# Swapping side chains on a minibinder for a Limnothrix exonuclease domain protein

The target is an exonuclease domain-containing protein from [Limnothrix rosea] IAM M-220, and the starting design is an 82-residue minibinder.

Target sequence: MVNKHCKNVFLEQIKVMTDLLLIVDVETTGLDPKEDEVIELGAILYSVKEACTLQQFSTLFPVTQNPAENINKISPQASQQLDSQGITPFILLTKNWIDQADYLVAHNAQFDRQWFGRNFLVQVNKPWLCTYDDFV

Starting binder: NETFADLSPKVRKNIAALLRKGIKDFEAKAGGDLDDDVKALLAELKEYIDMIEAGEVPTAEEQQKADDLIYGFLELELKQMQ

The two are predicted to dock like this:
């Protein structure tokens, strides 16, 4: 427990009902969800009860430019190898995994959550956990 | 949901281009073998794409309908790939 005040009651109730975590990592062309785009999604569906990764994938999304290439090492030209049919199975799988998950998890959830509900990623109606802030 | 409404013209153009190419490829692969419900969905989705390319700002209801049309199309693409 990182914070023992208002989170303790909530986390105790969640522990009883929690099994599936959807762990996500978003790579982007910049820091502004209004001006920039998702270039890569990594996703892991993890069972707490079985202590096991059930499935995982990563996919690029086609973009015309990537000013962040020197950081994330993703060529916009490489991303353009994909089209609608190439990314559709992963977009739909992400939607299905969000529906199954009890929580979404990211290292910095404040950042990653901003990119859902846009960029072909469905709006998340599940609570988020931040591994930096919310895990002991 | 205000997601598309607050996106820059550059981001909207990229999304629109991807959807238009997907629709074109889907229709070409079907070779005219589309039922009326599919044709109606594609027509409505094309109208939405025209709206955002023109720089029009969809209402929250228009955006929700567009999201439903987009995911409906993605399901059709997936089915066609099988």
């Amino acid at each position: 427990m990182v914070n023992k005040h208002c989170k303790n009651v909530f986390l105790e109730q969640i522990k009883v009902m929690t099994d599936l975590l959807l762990i996500v990592d978003v790579e982007t062309t910049g820091l502004d969800p209004k001006e920039d785009e998702v270039i890569e999604l990594g996703a892991i569906l993890y069972s707490v009860k079985e202590a096991c990764t059930l499935q995982q994938f990563s996919t690029l999304f086609p973009v015309t430019q990537n000013p962040a290439e020197n950081i994330n090492k993703i060529s916009p030209q490489a991303s353009q190898q994909l089209d609608s049919q190439g990314i559709t199975p992963f977009i739909l799988l992400t939607k299905n995994w969000i529906d199954q998950a009890d929580y979404l998890v990211a290292h910095n959830a404040q950042f990653d959550r901003q990119w859902f509900g846009r960029n072909f990623l469905v709006q998340v109606n599940k609570p988020w956990l931040c591994t930096y802030d919310d895990f002991v | 949901n205000e997601t598309f409404a607050d996106l820059s013209p550059k981001v909207r153009k990229n999304i629109a281009a991807l959807l238009r190419k997907g629709i074109k490829d889907f229709e070409a692969k079907a070779g005219g073998d589309l039922d009326d419900d599919v044709k109606a969905l594609l027509a409505e989705l094309k109208e939405y794409i025209d709206m955002i390319e023109a720089g029009e700002v969809p209402t929250a209801e228009e955006q929700q309908k567009a999201d439903d049309l987009i995911y409906g199309f993605l399901e059709l693409e997936l089915k066609q790939m099988q």

The binder's opening loop lies against the target's K34 and R118, its first helix runs past E37, P62 and F120, and its third helix rests on the target helix spanning S84 to K95. All structures and binding effects here are computed estimates, untested at the bench. Each candidate makes swaps in the current lead, the best binder so far, and is compared with it.

## L to Q at position 78

In the third helix, L78 rests against the target's P89 and L92. Does binding rise with glutamine here?

No, predicted binding stays about flat, and the lead is unchanged. Q78 keeps L92 but loses P89, which suggests that contact is dispensable.

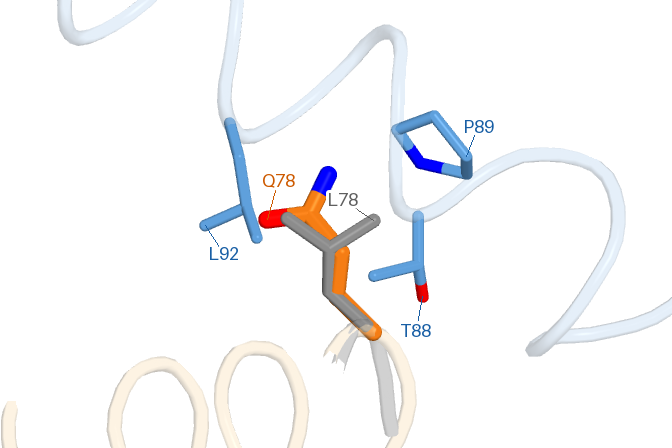
L78Q beside the target's T88, P89 and L92, with the old side chain gray, the new one orange and target residues blue. In every panel, a dashed line is a polar contact in that particular model; a bond that most other predictions lack is treated as absent in the text.

## E to L at position 75

E75, on the same helix, leans on the target's L92. What does leucine do to the interaction?

It loosens the modelled interaction, so E75 stays. L75 still meets L92, leaving no clear local explanation, though the binder's distant D6 loses its salt bridge to the target's R118.

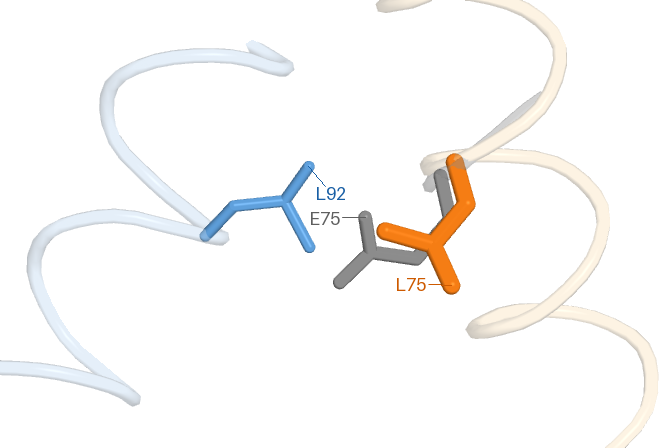
E75L next to the target's L92.

## E to K at position 77

The third helix's E77 hydrogen bonds to the target's S84 and T88. Is binding gained or reduced with lysine?

Sharply reduced, by prediction, and the swap is dropped. K77 lies against the target's S84 and Q85 without those hydrogen bonds. A carboxylate can accept bonds from serine and threonine hydroxyls, whereas lysine's charged amine cannot, which probably explains the cost.

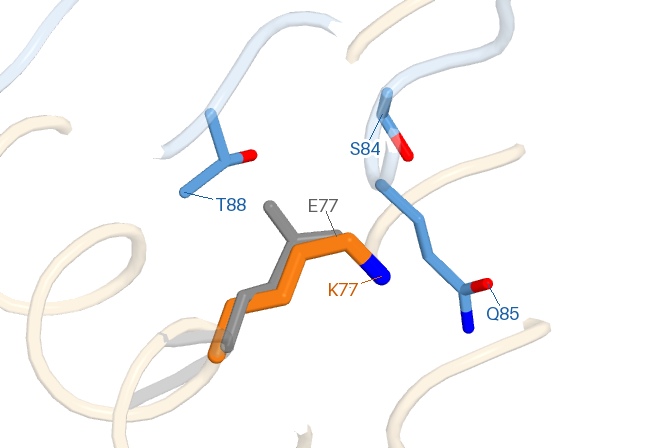
E77K with the target's S84, Q85 and T88.

## F to A at position 73

F73, also in the third helix, only grazes the target's S84. Does binding rise with alanine?

No, predicted binding falls steeply, and F73 stays. The candidate cannot be placed reliably on the target. So faint a contact hardly explains that; the ring may instead support the binder's own fold.

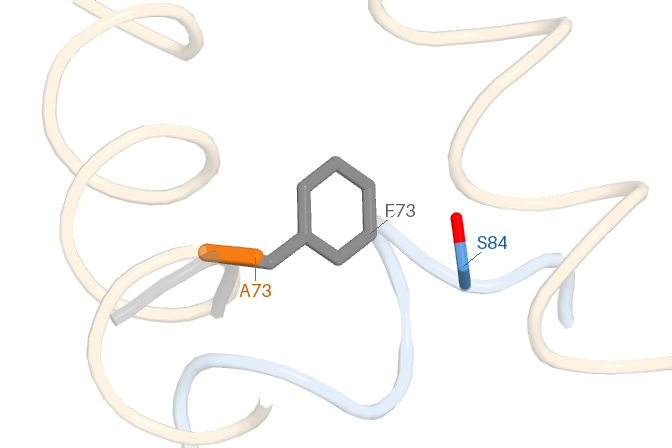
F73A near the target's S84.

## T to S at position 3 and L to E at position 7

In the opening loop, T3 sits against the target's G117 and R118 and hydrogen bonds to G117's backbone, while L7 brushes P33, K34 and R118. What do these swaps do to the interaction?

They tighten it in the model, making this the current lead. S3 only skims G117, while the binder's E7 and F4 settle against R118. An acid plausibly suits that arginine, but this candidate cannot separate the swaps.

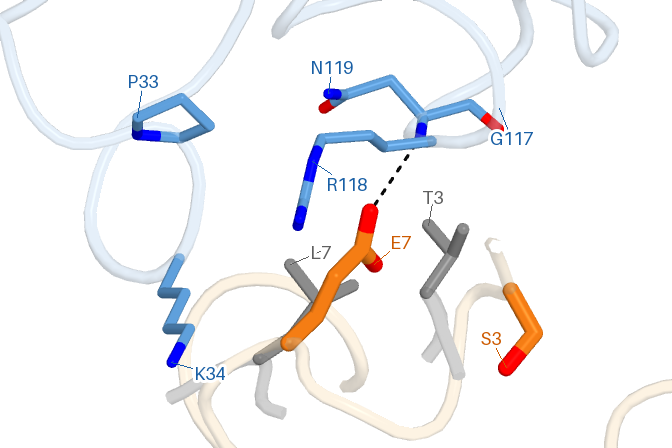
T3S and L7E among the target's P33, K34, G117, R118 and N119.

## K to R at position 10

K10, in the first helix, hardly reaches the target's E35 and Q65. Is binding gained or reduced with arginine?

Gained, by prediction, and R10 joins the lead. It forms a salt bridge with the target's E37, hydrogen bonds to E35's backbone and rests on Q65. The charge is unchanged, so arginine's reach and broad hydrogen-bonding tip likely make the difference.

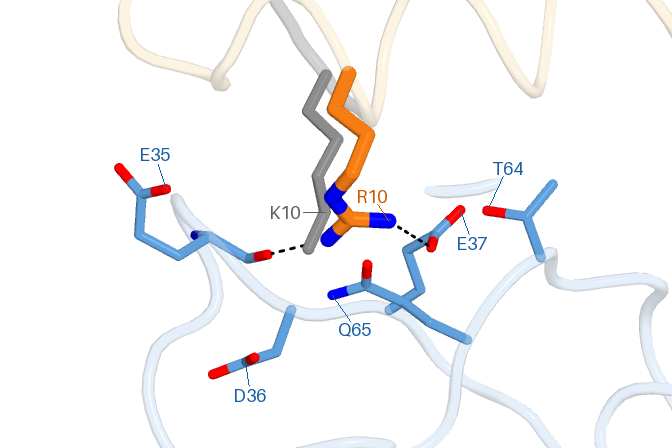
K10R facing the target's E35, D36, E37, T64 and Q65.

## K to E at position 65

K65, in the third helix, has no lasting contact with the target. Does binding rise when its charge is reversed?

No, computed binding stays roughly level, and the lead keeps K65. E65 makes no lasting contact either, so charge here probably matters little.

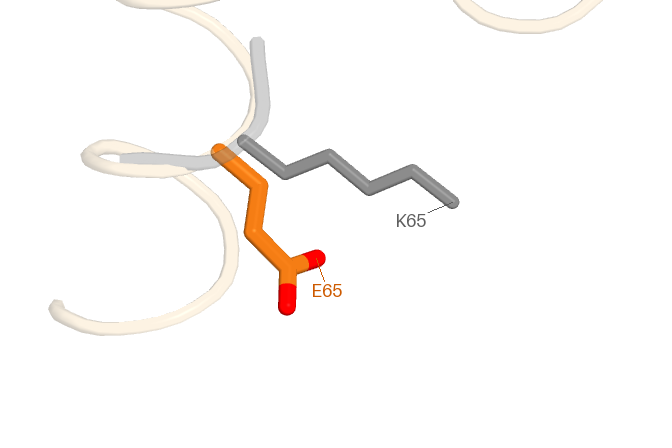
K65E, with no target residue close enough to show.

## E to D at position 7

In the current lead, the loop's E7 forms a salt bridge with the target's R118. What does the shorter acid do to the interaction?

Nothing notable; the predicted interaction holds, and E7 stays. D7 keeps the bridge, although the binder's D6 loses its own. Either acid length seems workable.

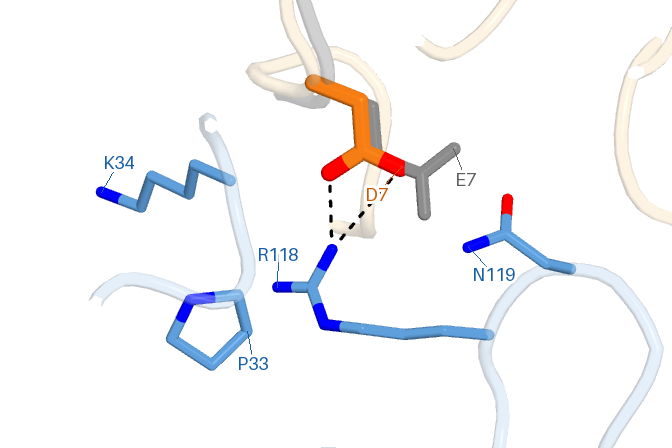
E7D with the target's P33, K34, R118 and N119.

## R to H at position 10 and E to L at position 75

R10 engages the target's E35, E37 and Q65, while E75 leans on L92. Is binding gained or reduced with histidine and leucine in their places?

Greatly reduced in the model, so neither is kept. H10 holds E35's backbone but loses E37 and Q65, as might be expected of a shorter, mostly neutral side chain. L75 still touches L92. Since E75L was unfavorable alone, histidine cannot be assigned the whole loss.

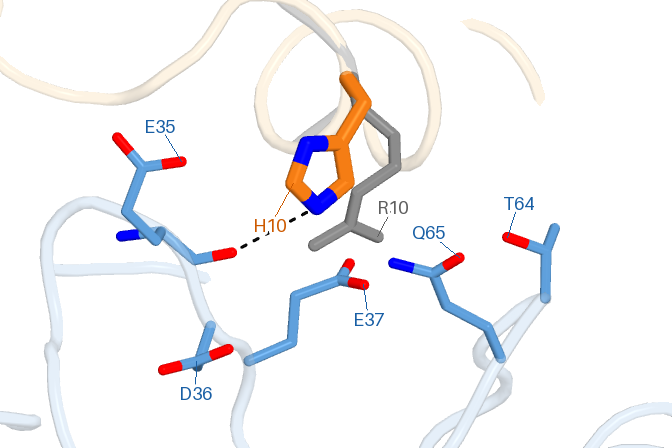
R10H beside the target's E35, D36, E37, T64 and Q65.

## M to H at position 81

Near the third helix's end, M81 lies across the target's Q85 and P89. Does binding rise with histidine?

No, predicted binding falls, and M81 stays. H81 gains a hydrogen bond to Q85 but leaves P89. Flexible, nonpolar methionine may simply fit this surface better.

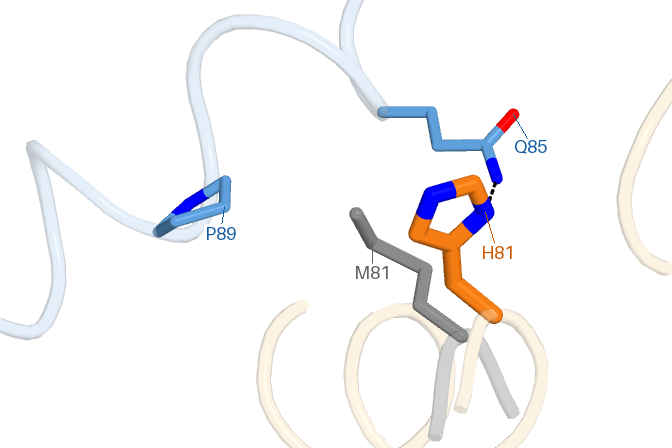
M81H with the target's Q85 and P89.

## R to M at position 10

R10 pairs with the target's E37 and also contacts E35 and Q65. What does methionine do to the interaction?

It loosens the computed interaction, so R10 remains. M10 merely brushes E35 and Q65, and the salt bridge is gone. Length without a charged, hydrogen-bonding tip appears insufficient.

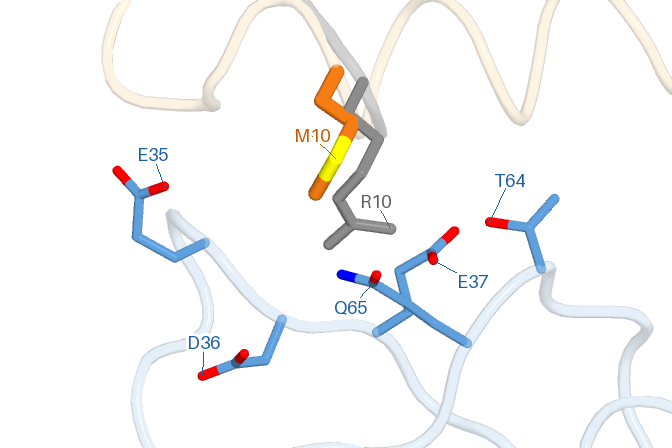
M at position 10 replacing R, near the target's E35, D36, E37, T64 and Q65.

## S to T at position 3

In the lead's loop, S3 makes a backbone hydrogen bond to the target's R118. Is binding gained or reduced by restoring threonine?

Gained, by prediction, and this becomes the current lead. T3 only grazes the target's Q123, which explains little, but the binder's E7 now nestles against R118. In hindsight, the earlier paired gain probably came from L7E.

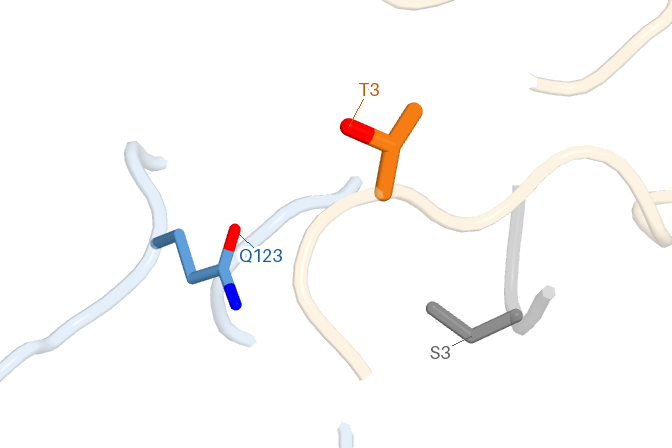
S3T near the target's Q123, with the old binder overlaid on the new pose.

## N to Y at position 1

N1, at the loop's tip, has only faint contact with the target's Q123. Does binding rise with tyrosine?

No, modelled binding falls, and N1 stays. Y1 gets no better hold on Q123, and the binder's E7 stops packing against the target's R118, perhaps because the bulky ring shifts the loop.

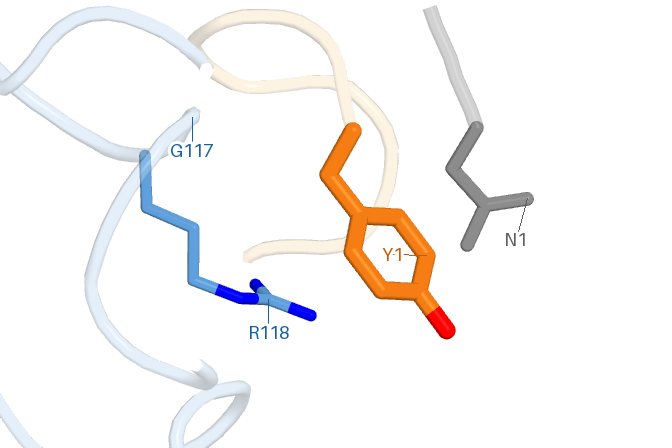
N1Y near the target's G117 and R118, with the old binder overlaid on the new pose.

## T to Q at position 3

The loop's T3 just skims the target's Q123. What does glutamine do to the interaction?

It loosens the predicted interaction, so T3 stays. Q3 brushes the target's F116, G117, R118 and Q123, while the binder's E7 again loses its packing on R118. Branched threonine may shape the loop better than either serine or glutamine.

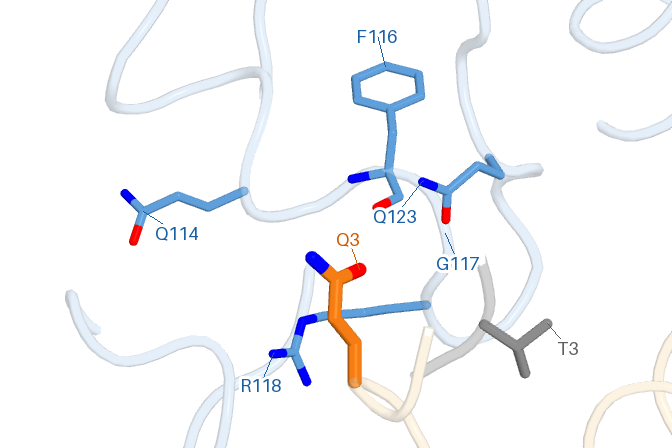
T3Q with the target's Q114, F116, G117, R118 and Q123, the old binder overlaid on the new pose.

## L to Q at position 18 and L to I at position 78

The first helix's L18 sits against the target's P62 and F120, and L78 against P89 and L92. Is binding gained or reduced with these swaps?

Heavily reduced, by prediction, and both are dropped. Q18 keeps its neighbors and hydrogen bonds to P62's backbone, I78 adds the target's T88, and the binder's K21 loses its salt bridge to D83. Burying a polar amide beside F120 could be costly, but neither swap is tested alone.

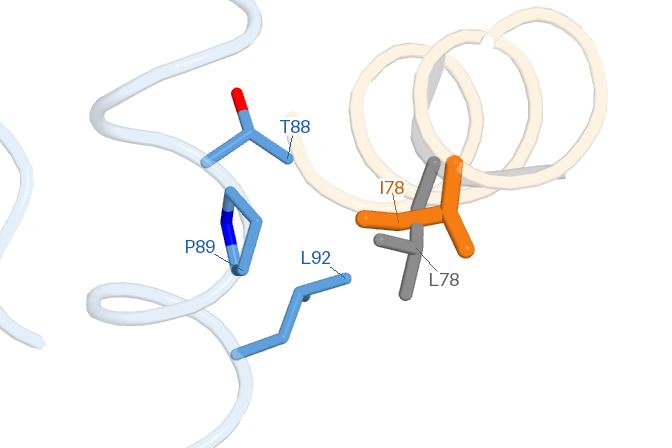
L78I against the target's T88, P89 and L92.

## E to K at position 7 and I to R at position 15

E7 pairs with the target's R118, and the first helix's I15 rests on N119 and F120. Does binding rise with positive charges at both positions?

No, computed binding falls a long way, and the lead stands. K7 hydrogen bonds to the backbone of the target's P33 and D36 but forfeits the salt bridge, while R15 retains only F120. Like-charge repulsion at R118 and a charge on a nonpolar patch could each contribute.

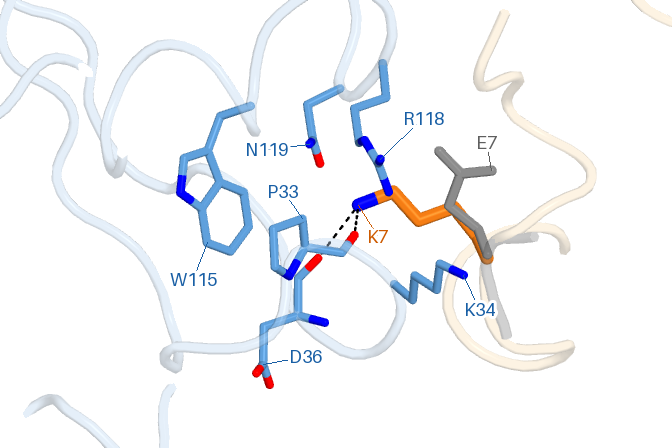
E7K among the target's P33, K34, D36, W115, R118 and N119.

## What this target wants

The best design carries L7E and K10R, with position 3 back at threonine. Its modelled interface is confident, and it is predicted to bind far better than the start.

Final binder: NETFADESPRVRKNIAALLRKGIKDFEAKAGGDLDDDVKALLAELKEYIDMIEAGEVPTAEEQQKADDLIYGFLELELKQMQ

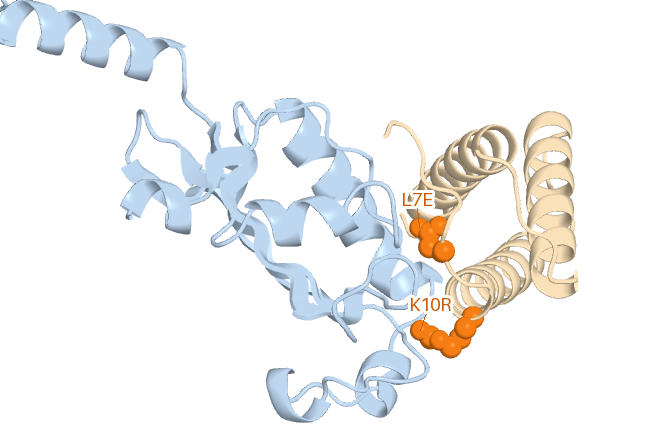
The final complex, with the target pale blue, the binder pale orange and side chains differing from the start as orange spheres.

The predictions favor an acid at binder position 7 for the target's R118, arginine at 10 for its acidic loop around E37, and glutamate at 77 for the S84 and T88 hydroxyls. Nonpolar I15, L18, L19 and I70 cover the target's F120, while Y71, L74, L78 and M81 line its helix, although of these only 78 and 81 are varied alone.

They also favor keeping the binder's T3, F73 and E75, for reasons the contacts leave unclear. Position 65 tolerates charge reversal, and 78 tolerates glutamine. They argue against lysine at 77, methionine at 10, histidine at 81 and tyrosine at 1 and, more tentatively, against positive charge at 7 or polar side chains facing the target's F120.